# Minibinder replacements against a crustacean transmembrane protein 256 homolog

The target was the transmembrane protein 256 homolog from Crustacea.

Target sequence: MDAVEATKKFVGSYVQSAIGIFSSSSASTSNPVAKIEQELVLQAKSKADLAVNEMQKMARVGHPVLRLAGLSGAAAVILGAYGAHAFLKKEDVTNEFKQVFETANKYHFLHSIALLGVPLCRRPQLTGTLLILGTLIFSGTCYYYALTEERWIRKYTPYGGFLLIFGWLSMAL

Starting binder sequence: DELSDEAERLLFSLMFAMMRKNGKAWKKVEKKAAKLRKKVEKNGGGSEEERAAVEAEINAMETPVAQAAM

Computed backbone of the complex, before any changes:
């Protein structure tokens, strides 16, 4: 939206300048005036081409991340439903593992939403990679720990957390 | 831009330092756990109760490290 509006203002400004110069030159045609008109048209086209290229870059980077965010968000809703209807109701599972599952699901969903903002970041590939890997490791290891009660996986969860912290900080830089 | 680049380098350094600290803490605990398991093996593998007691002691050593990291 903002990039499209900026492109329209930019192109419109140069088109108006070119129209004004062409209008003044129609009464007395000469090589110097024609040369100036040609240069202004080329400048306008060049700036329009740059704007289109920037819009295409944003679409290419943002499109895969948004699809991944949608898939991840859907998975988070499905796992949340599993928790609410089955896992969290189990009497043979202690509150420790129920809380770990809820934390995993919360972080999974929140950072799926955060991925929607990645195309607007200064470094969308960096921020996206950090948030994706951080979510996969943090929530993935937490889900695994909650569902299997295997203690060895706990040592990997902090690395996911560090990636998430840095991912959020990378939005500020 | 120079301030932003410097801030970025400092954050990367901090992140890697935190990762190294977590890795070192786990290596210490894993070394202690390996010594305890080796001690039980030298005693003929021990009873199930002895093995369970060793694993409970290992879990007690691991839990603070896991909680300190997050």

All structures and outcomes below are computed predictions, and none has been checked by experiment.

## Helix 2 and the target's Arg151 and Arg154

The first trial combined E55D and E62P in the binder's second helix, and predicted affinity fell. In the starting design, binder Glu55 and Glu62 formed salt bridges with target Arg151 and Arg154, respectively. The variant could not be placed reliably on the target. Aspartate has less reach than glutamate, and proline removes the charge and strains a helix, so either could have contributed.

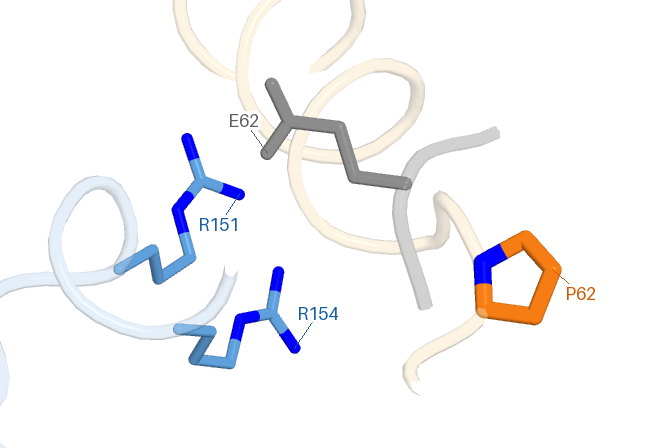
E62P beside target Arg151 and Arg154, with the variant laid onto the earlier pose, the old side chain in gray, the new one in orange and target residues in blue. The close-ups each come from a single predicted structure, whose polar contacts are dashed; some don't hold up in repeat predictions, and the text doesn't count them.

E55W with E62D was predicted to be strongly deleterious. The same salt bridges were at stake, now with one acid exchanged for a bulky aromatic and the other shortened. The binding position was again uncertain, and the starting design remained the current lead.

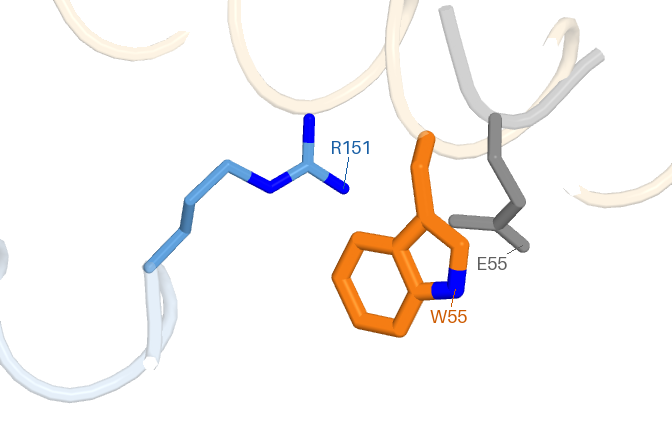
E55W near target Arg151, with the variant laid onto the earlier pose.

## Helix 1 and the hydrophobic face

M15Y in helix 1, paired with T63V in helix 2, gave a much poorer predicted binder. Binder Met15 had rested against target Phe162 and Phe166, whereas Thr63 only grazed target Arg154. No dependable arrangement emerged. A rigid tyrosine may fit poorly where flexible methionine did, although the replacements were not tested separately.

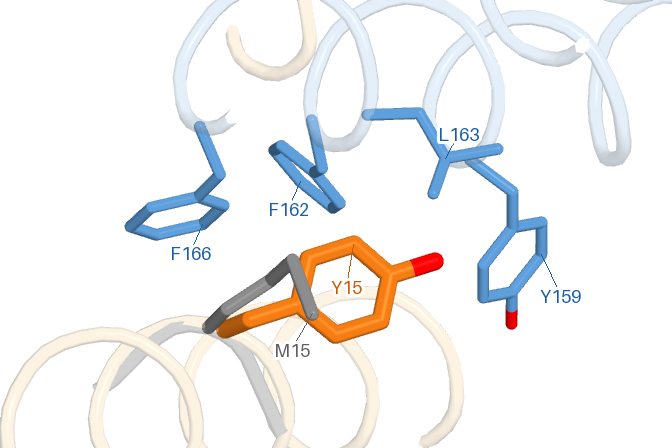
M15Y among target Tyr159, Phe162, Leu163 and Phe166.

With L11S and W26Q, predicted affinity fell sharply. Binder Leu11 had covered target Phe166, Leu169 and Leu173, and Trp26 had lain against target Lys155. Both replacements traded nonpolar surface for smaller polar groups, which plausibly explained why the model found no convincing complex.

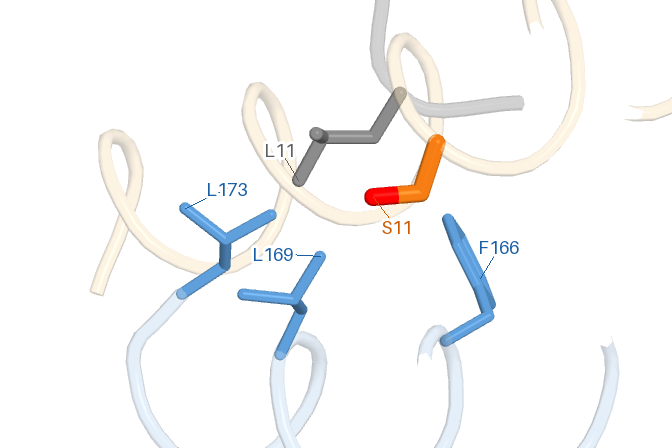
L11S near target Phe166, Leu169 and Leu173, with the variant laid onto the earlier pose.

F12Y was predicted to be highly beneficial and became the current lead. Binder Phe12 had contacted target Phe166, but the tyrosine lay against target Leu126 instead. Elsewhere, binder Glu62 gained a salt bridge with target Arg151, and binder Ala69 reached target Gly161. The added hydroxyl had no identified hydrogen-bond partner, so the gain may have reflected a better seating of the whole binder.

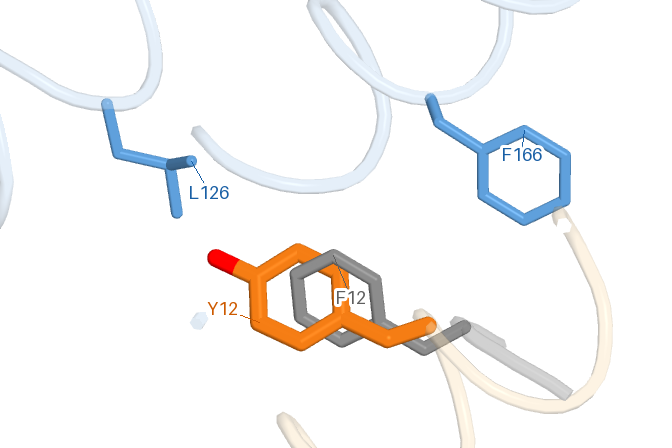
F12Y with target Leu126 and Phe166.

## Around the target's Lys155 and Pro158

Predicted affinity rose with N22E, which was carried forward. Binder Asn22 had touched target Pro158 and Phe162. Glutamate kept those contacts and extended to Tyr159, which also gained a hydrogen bond to the backbone of binder Gly23. No salt bridge appeared, suggesting that the longer side chain helped through fit.

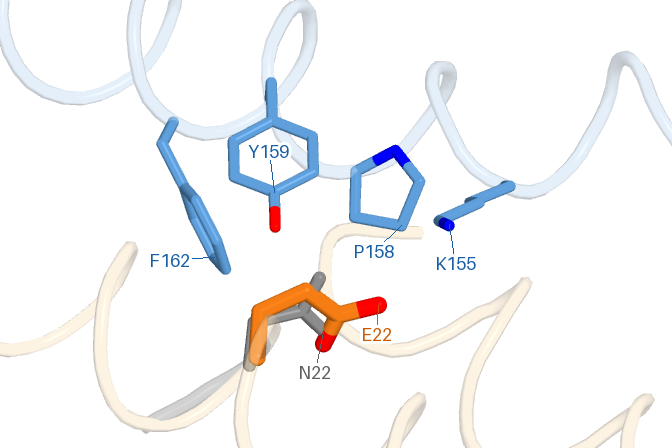
N22E among target Lys155, Pro158, Tyr159 and Phe162.

The E30H variant was expected to be a weaker binder than the current lead. Binder Glu30 had formed a salt bridge with target Lys155, whereas histidine made no lasting contact. Being mostly uncharged at neutral pH, histidine was probably a poor partner for the lysine.

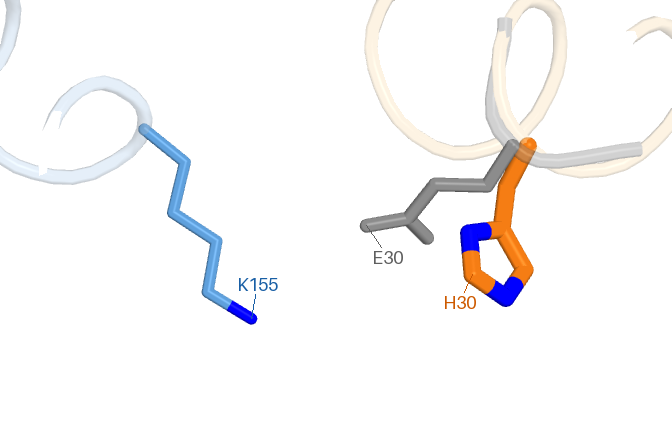
E30H near target Lys155.

E22M together with T63S lowered predicted affinity substantially. Binder Met22 still touched target Pro158, Tyr159 and Phe162, and binder Ser63 kept the hydrogen bond that Thr63 now made to target Arg154. Binder Glu8 lost contact with target Leu173 and binder Met19 with target Phe162, but new hydrogen bonds formed elsewhere. These mixed changes did not explain so large a drop.

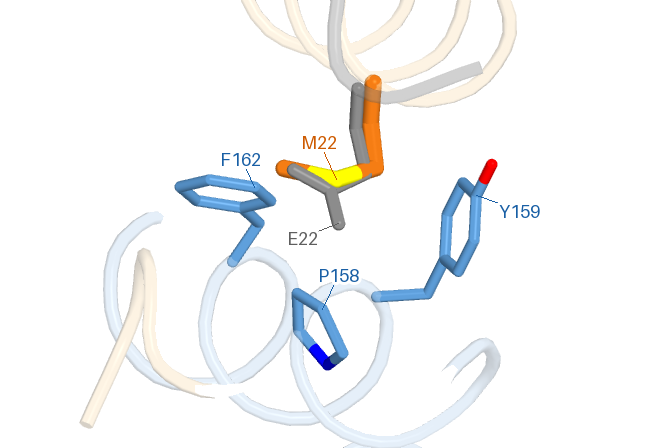
E22M against target Pro158, Tyr159 and Phe162.

Combining E22L with A69D was also predicted to be strongly deleterious. Binder Leu22 retained the glutamate's partners. In the binder's terminal loop, Asp69 sat where alanine had, against target Pro158, Gly161 and Phe162, and added a hydrogen bond to the Gly161 backbone. Placing a charge on this nonpolar patch may have cost more than the bond returned, though the leucine could not be ruled out.

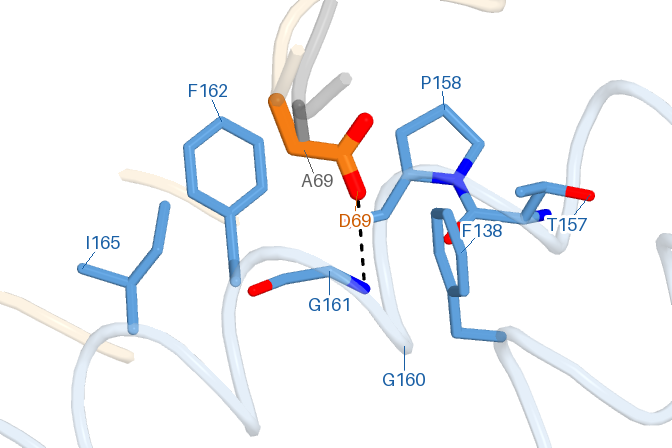
A69D near target Phe138, Pro158, Gly161 and Phe162.

## The aromatic patch and its borders

M18F with M19F produced a better predicted binder, and both replacements entered the current lead. The phenylalanines kept the methionines' target partners: Phe162 and Phe166 for binder position 18, and Tyr159, Phe162 and Leu163 for position 19. Binder Met15 also reached target Leu130. Rigid rings probably packed more snugly on this aromatic surface, but the gain could not be assigned to either one.

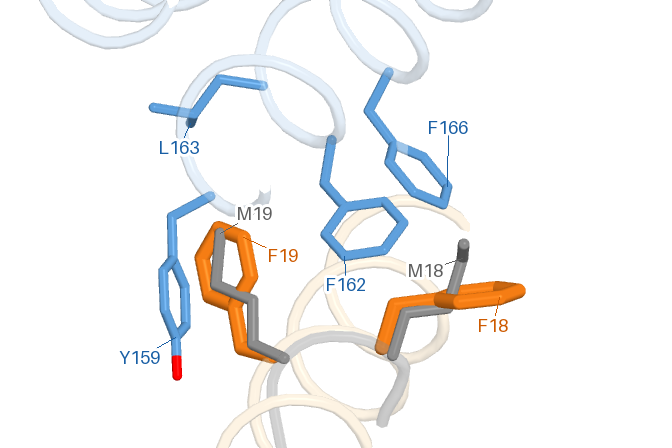
M18F and M19F against target Tyr159, Phe162, Leu163 and Phe166.

Predicted affinity fell when L11I and F18I were introduced together. Binder Ile11 kept target Phe166, Ser170 and Leu173 but lost Leu169, while binder Ile18 still touched target Phe162 and Phe166. Binder Asp5 also lost its salt bridge with target Arg123. Isoleucine branches close to the backbone, and that shape may have suited one or both sites less well.

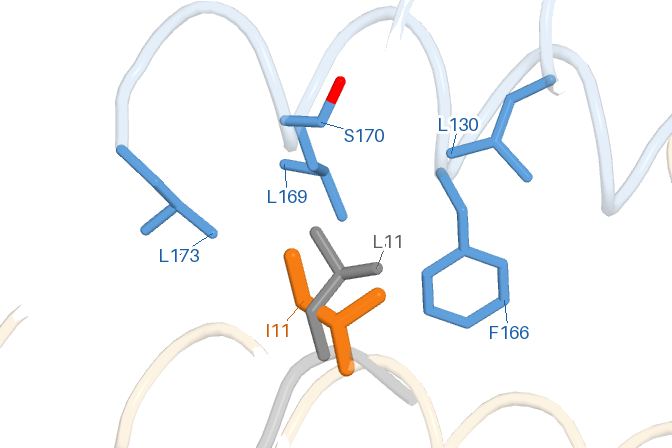
L11I among target Leu130, Phe166, Leu169, Ser170 and Leu173.

E30W gave a far poorer predicted binder. It removed the binder's salt bridge to target Lys155 and left the complex without a well-defined geometry. Together with the histidine result, this suggested that a ring could not stand in for the negative charge.

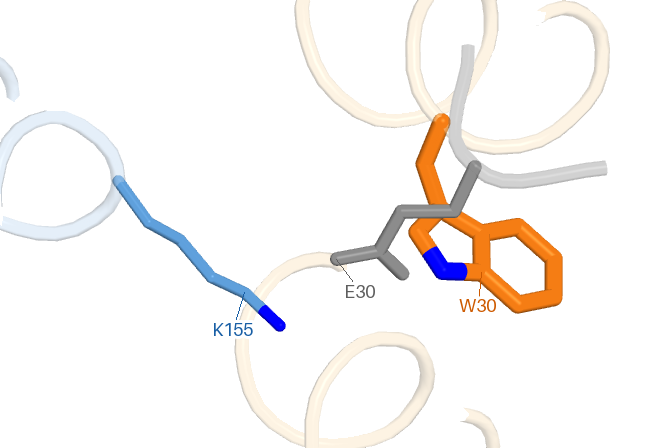
E30W near target Lys155, with the variant laid onto the earlier pose.

E22I was predicted to be neutral, and the current lead kept Glu22. Isoleucine touched the same target residues, Pro158, Tyr159 and Phe162. Binder Trp26 gained contacts with target Arg154 and the Lys155 backbone, while binder Phe19 lost target Phe162 and binder Ala69 lost target Pro158. Position 22 therefore appeared not to need a charge, and the earlier losses with methionine and leucine may have come from their shapes or their accompanying replacements.

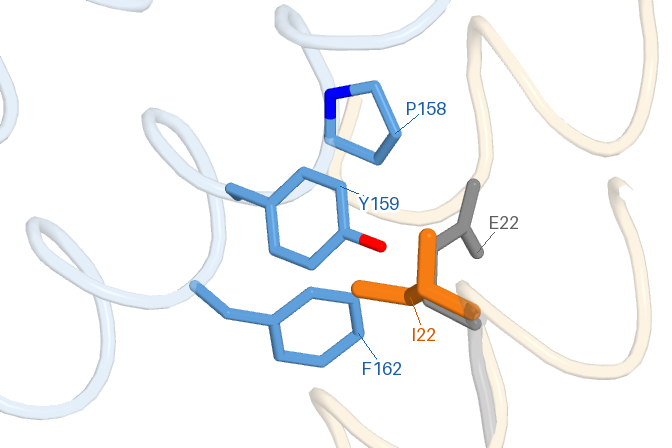
E22I against target Pro158, Tyr159 and Phe162.

## The arginines flanking the interface

A7R with E62D caused a large fall in predicted affinity. Binder Ala7 had only brushed target Leu173; arginine lay against it but brought a positive charge near target Arg122. Binder Asp62 kept the salt bridge to target Arg154 and added one to Arg151, while the bridge from binder Asp5 to target Arg123 disappeared. Repulsion near the first helix was a plausible cause, though neither replacement was isolated.

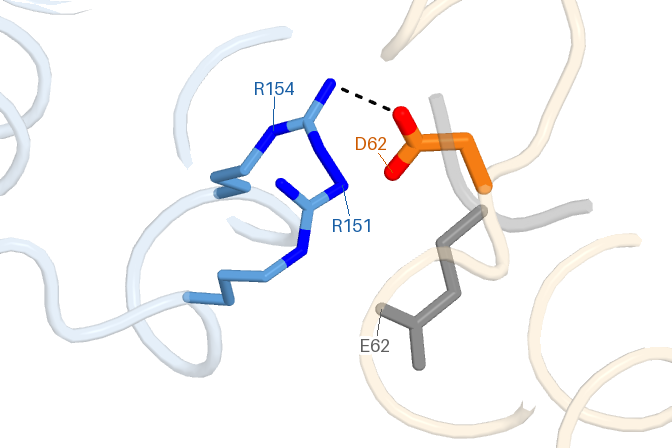
E62D with target Arg151 and Arg154.

E55I alone was expected to yield a much weaker binder. Binder Glu55 had held target Arg151 through a salt bridge and a backbone hydrogen bond, and with isoleucine the model could not settle on a placement. As with the earlier pairs that altered this position, the outcome was consistent with a need for glutamate's charge and reach.

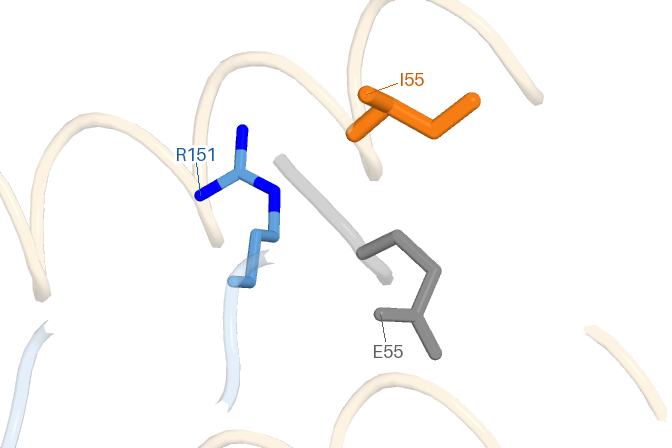
E55I near target Arg151.

The pairing of F18W and A66Q was predicted to be highly deleterious. Binder Trp18 added target Ile165 to its contacts with Phe162 and Phe166. Binder Gln66 exchanged alanine's packing on target Arg154 for a hydrogen bond to that residue's backbone. However, the salt bridge from binder Glu55 to target Arg151 and the hydrogen bond from binder Asn59 to target Arg154 were lost. The extra bulk at either site may have displaced helix 2.

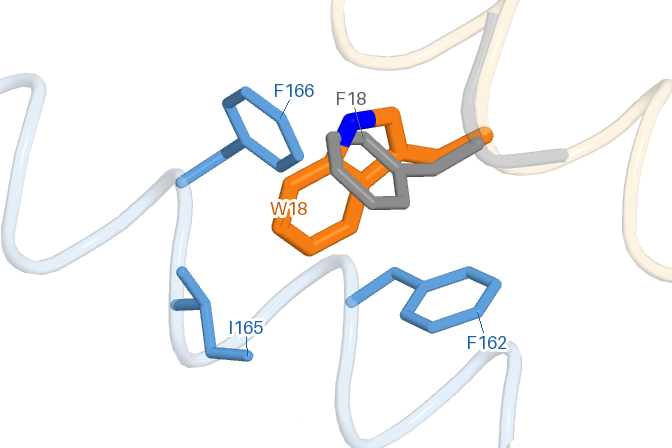
F18W against target Phe162, Ile165 and Phe166.

S4M with E8D, near the start of helix 1, made a poorer predicted binder. Binder Ser4 had hydrogen-bonded to target Arg123, whereas methionine only packed against Arg122 and Arg123. Binder Asp8 kept the salt bridge to Arg123 but no longer reached target Leu126 or Leu173, and binder Asp5 lost its own bridge. The thinner polar network and the shorter acid could both have contributed.

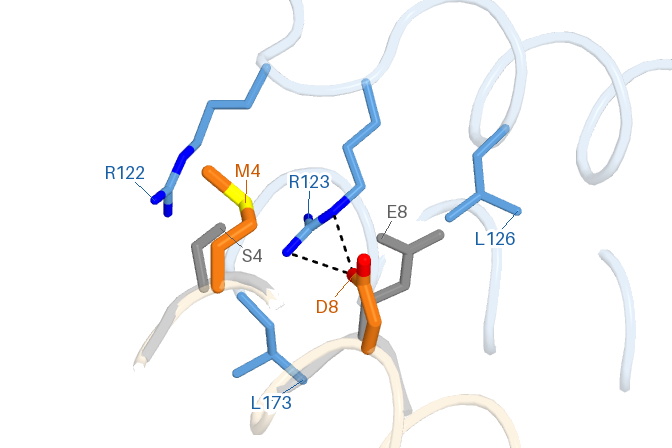
S4M and E8D with target Arg122, Arg123, Leu126 and Leu173.

Predicted affinity fell with N59Q. Binder Asn59 had packed against target Arg151 and hydrogen-bonded to Arg154, but glutamine kept only the packing. Binder Glu62 also lost its salt bridge to Arg154. The additional methylene probably put the amide out of position and disturbed the neighboring pair.

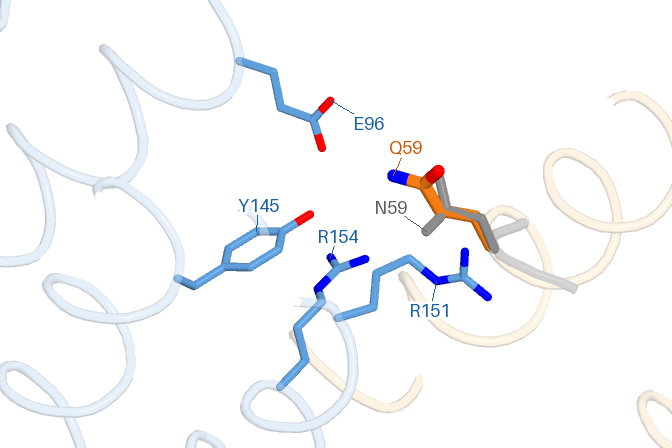
N59Q among target Glu96, Tyr145, Arg151 and Arg154.

## The complete interface

The best design carried F12Y, M18F, M19F and N22E. It was expected to be a much stronger binder than the starting design, and its interface was modelled with confidence.

Final binder sequence: DELSDEAERLLYSLMFAFFRKEGKAWKKVEKKAAKLRKKVEKNGGGSEEERAAVEAEINAMETPVAQAAM

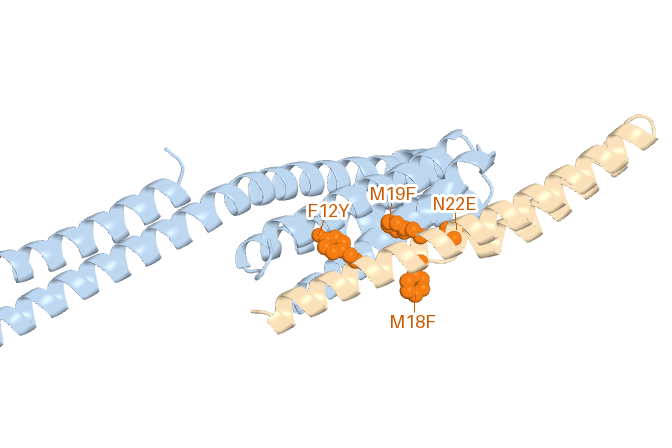
The final complex, with the target in pale blue, the binder in pale orange and the side chains that differ from the start as orange spheres.

The predictions favored a nonpolar face on helix 1 covering the target's hydrophobic surface from Tyr159 to Leu173, with binder Leu11, Met15, Phe18 and Phe19 at its core. Binder Tyr12 beside target Leu126 gave the largest predicted gain from a single replacement. Binder position 22 accepted glutamate or isoleucine against target Pro158, Tyr159 and Phe162.

Around that core, the predictions favored acids and short polar side chains facing the target's positive charges. Binder Glu30 paired with target Lys155, Glu55 with Arg151, and Asn59 and Glu62 with Arg154, while binder Ser4, Asp5 and Glu8 engaged target Arg123. Single replacements argued most clearly against removing the acids at binder positions 30 and 55 or lengthening Asn59. Paired replacements, with less certainty, argued against a small polar residue at 11, proline at 62, a positive charge at 7, and extra bulk or charge at Ala66 and Ala69.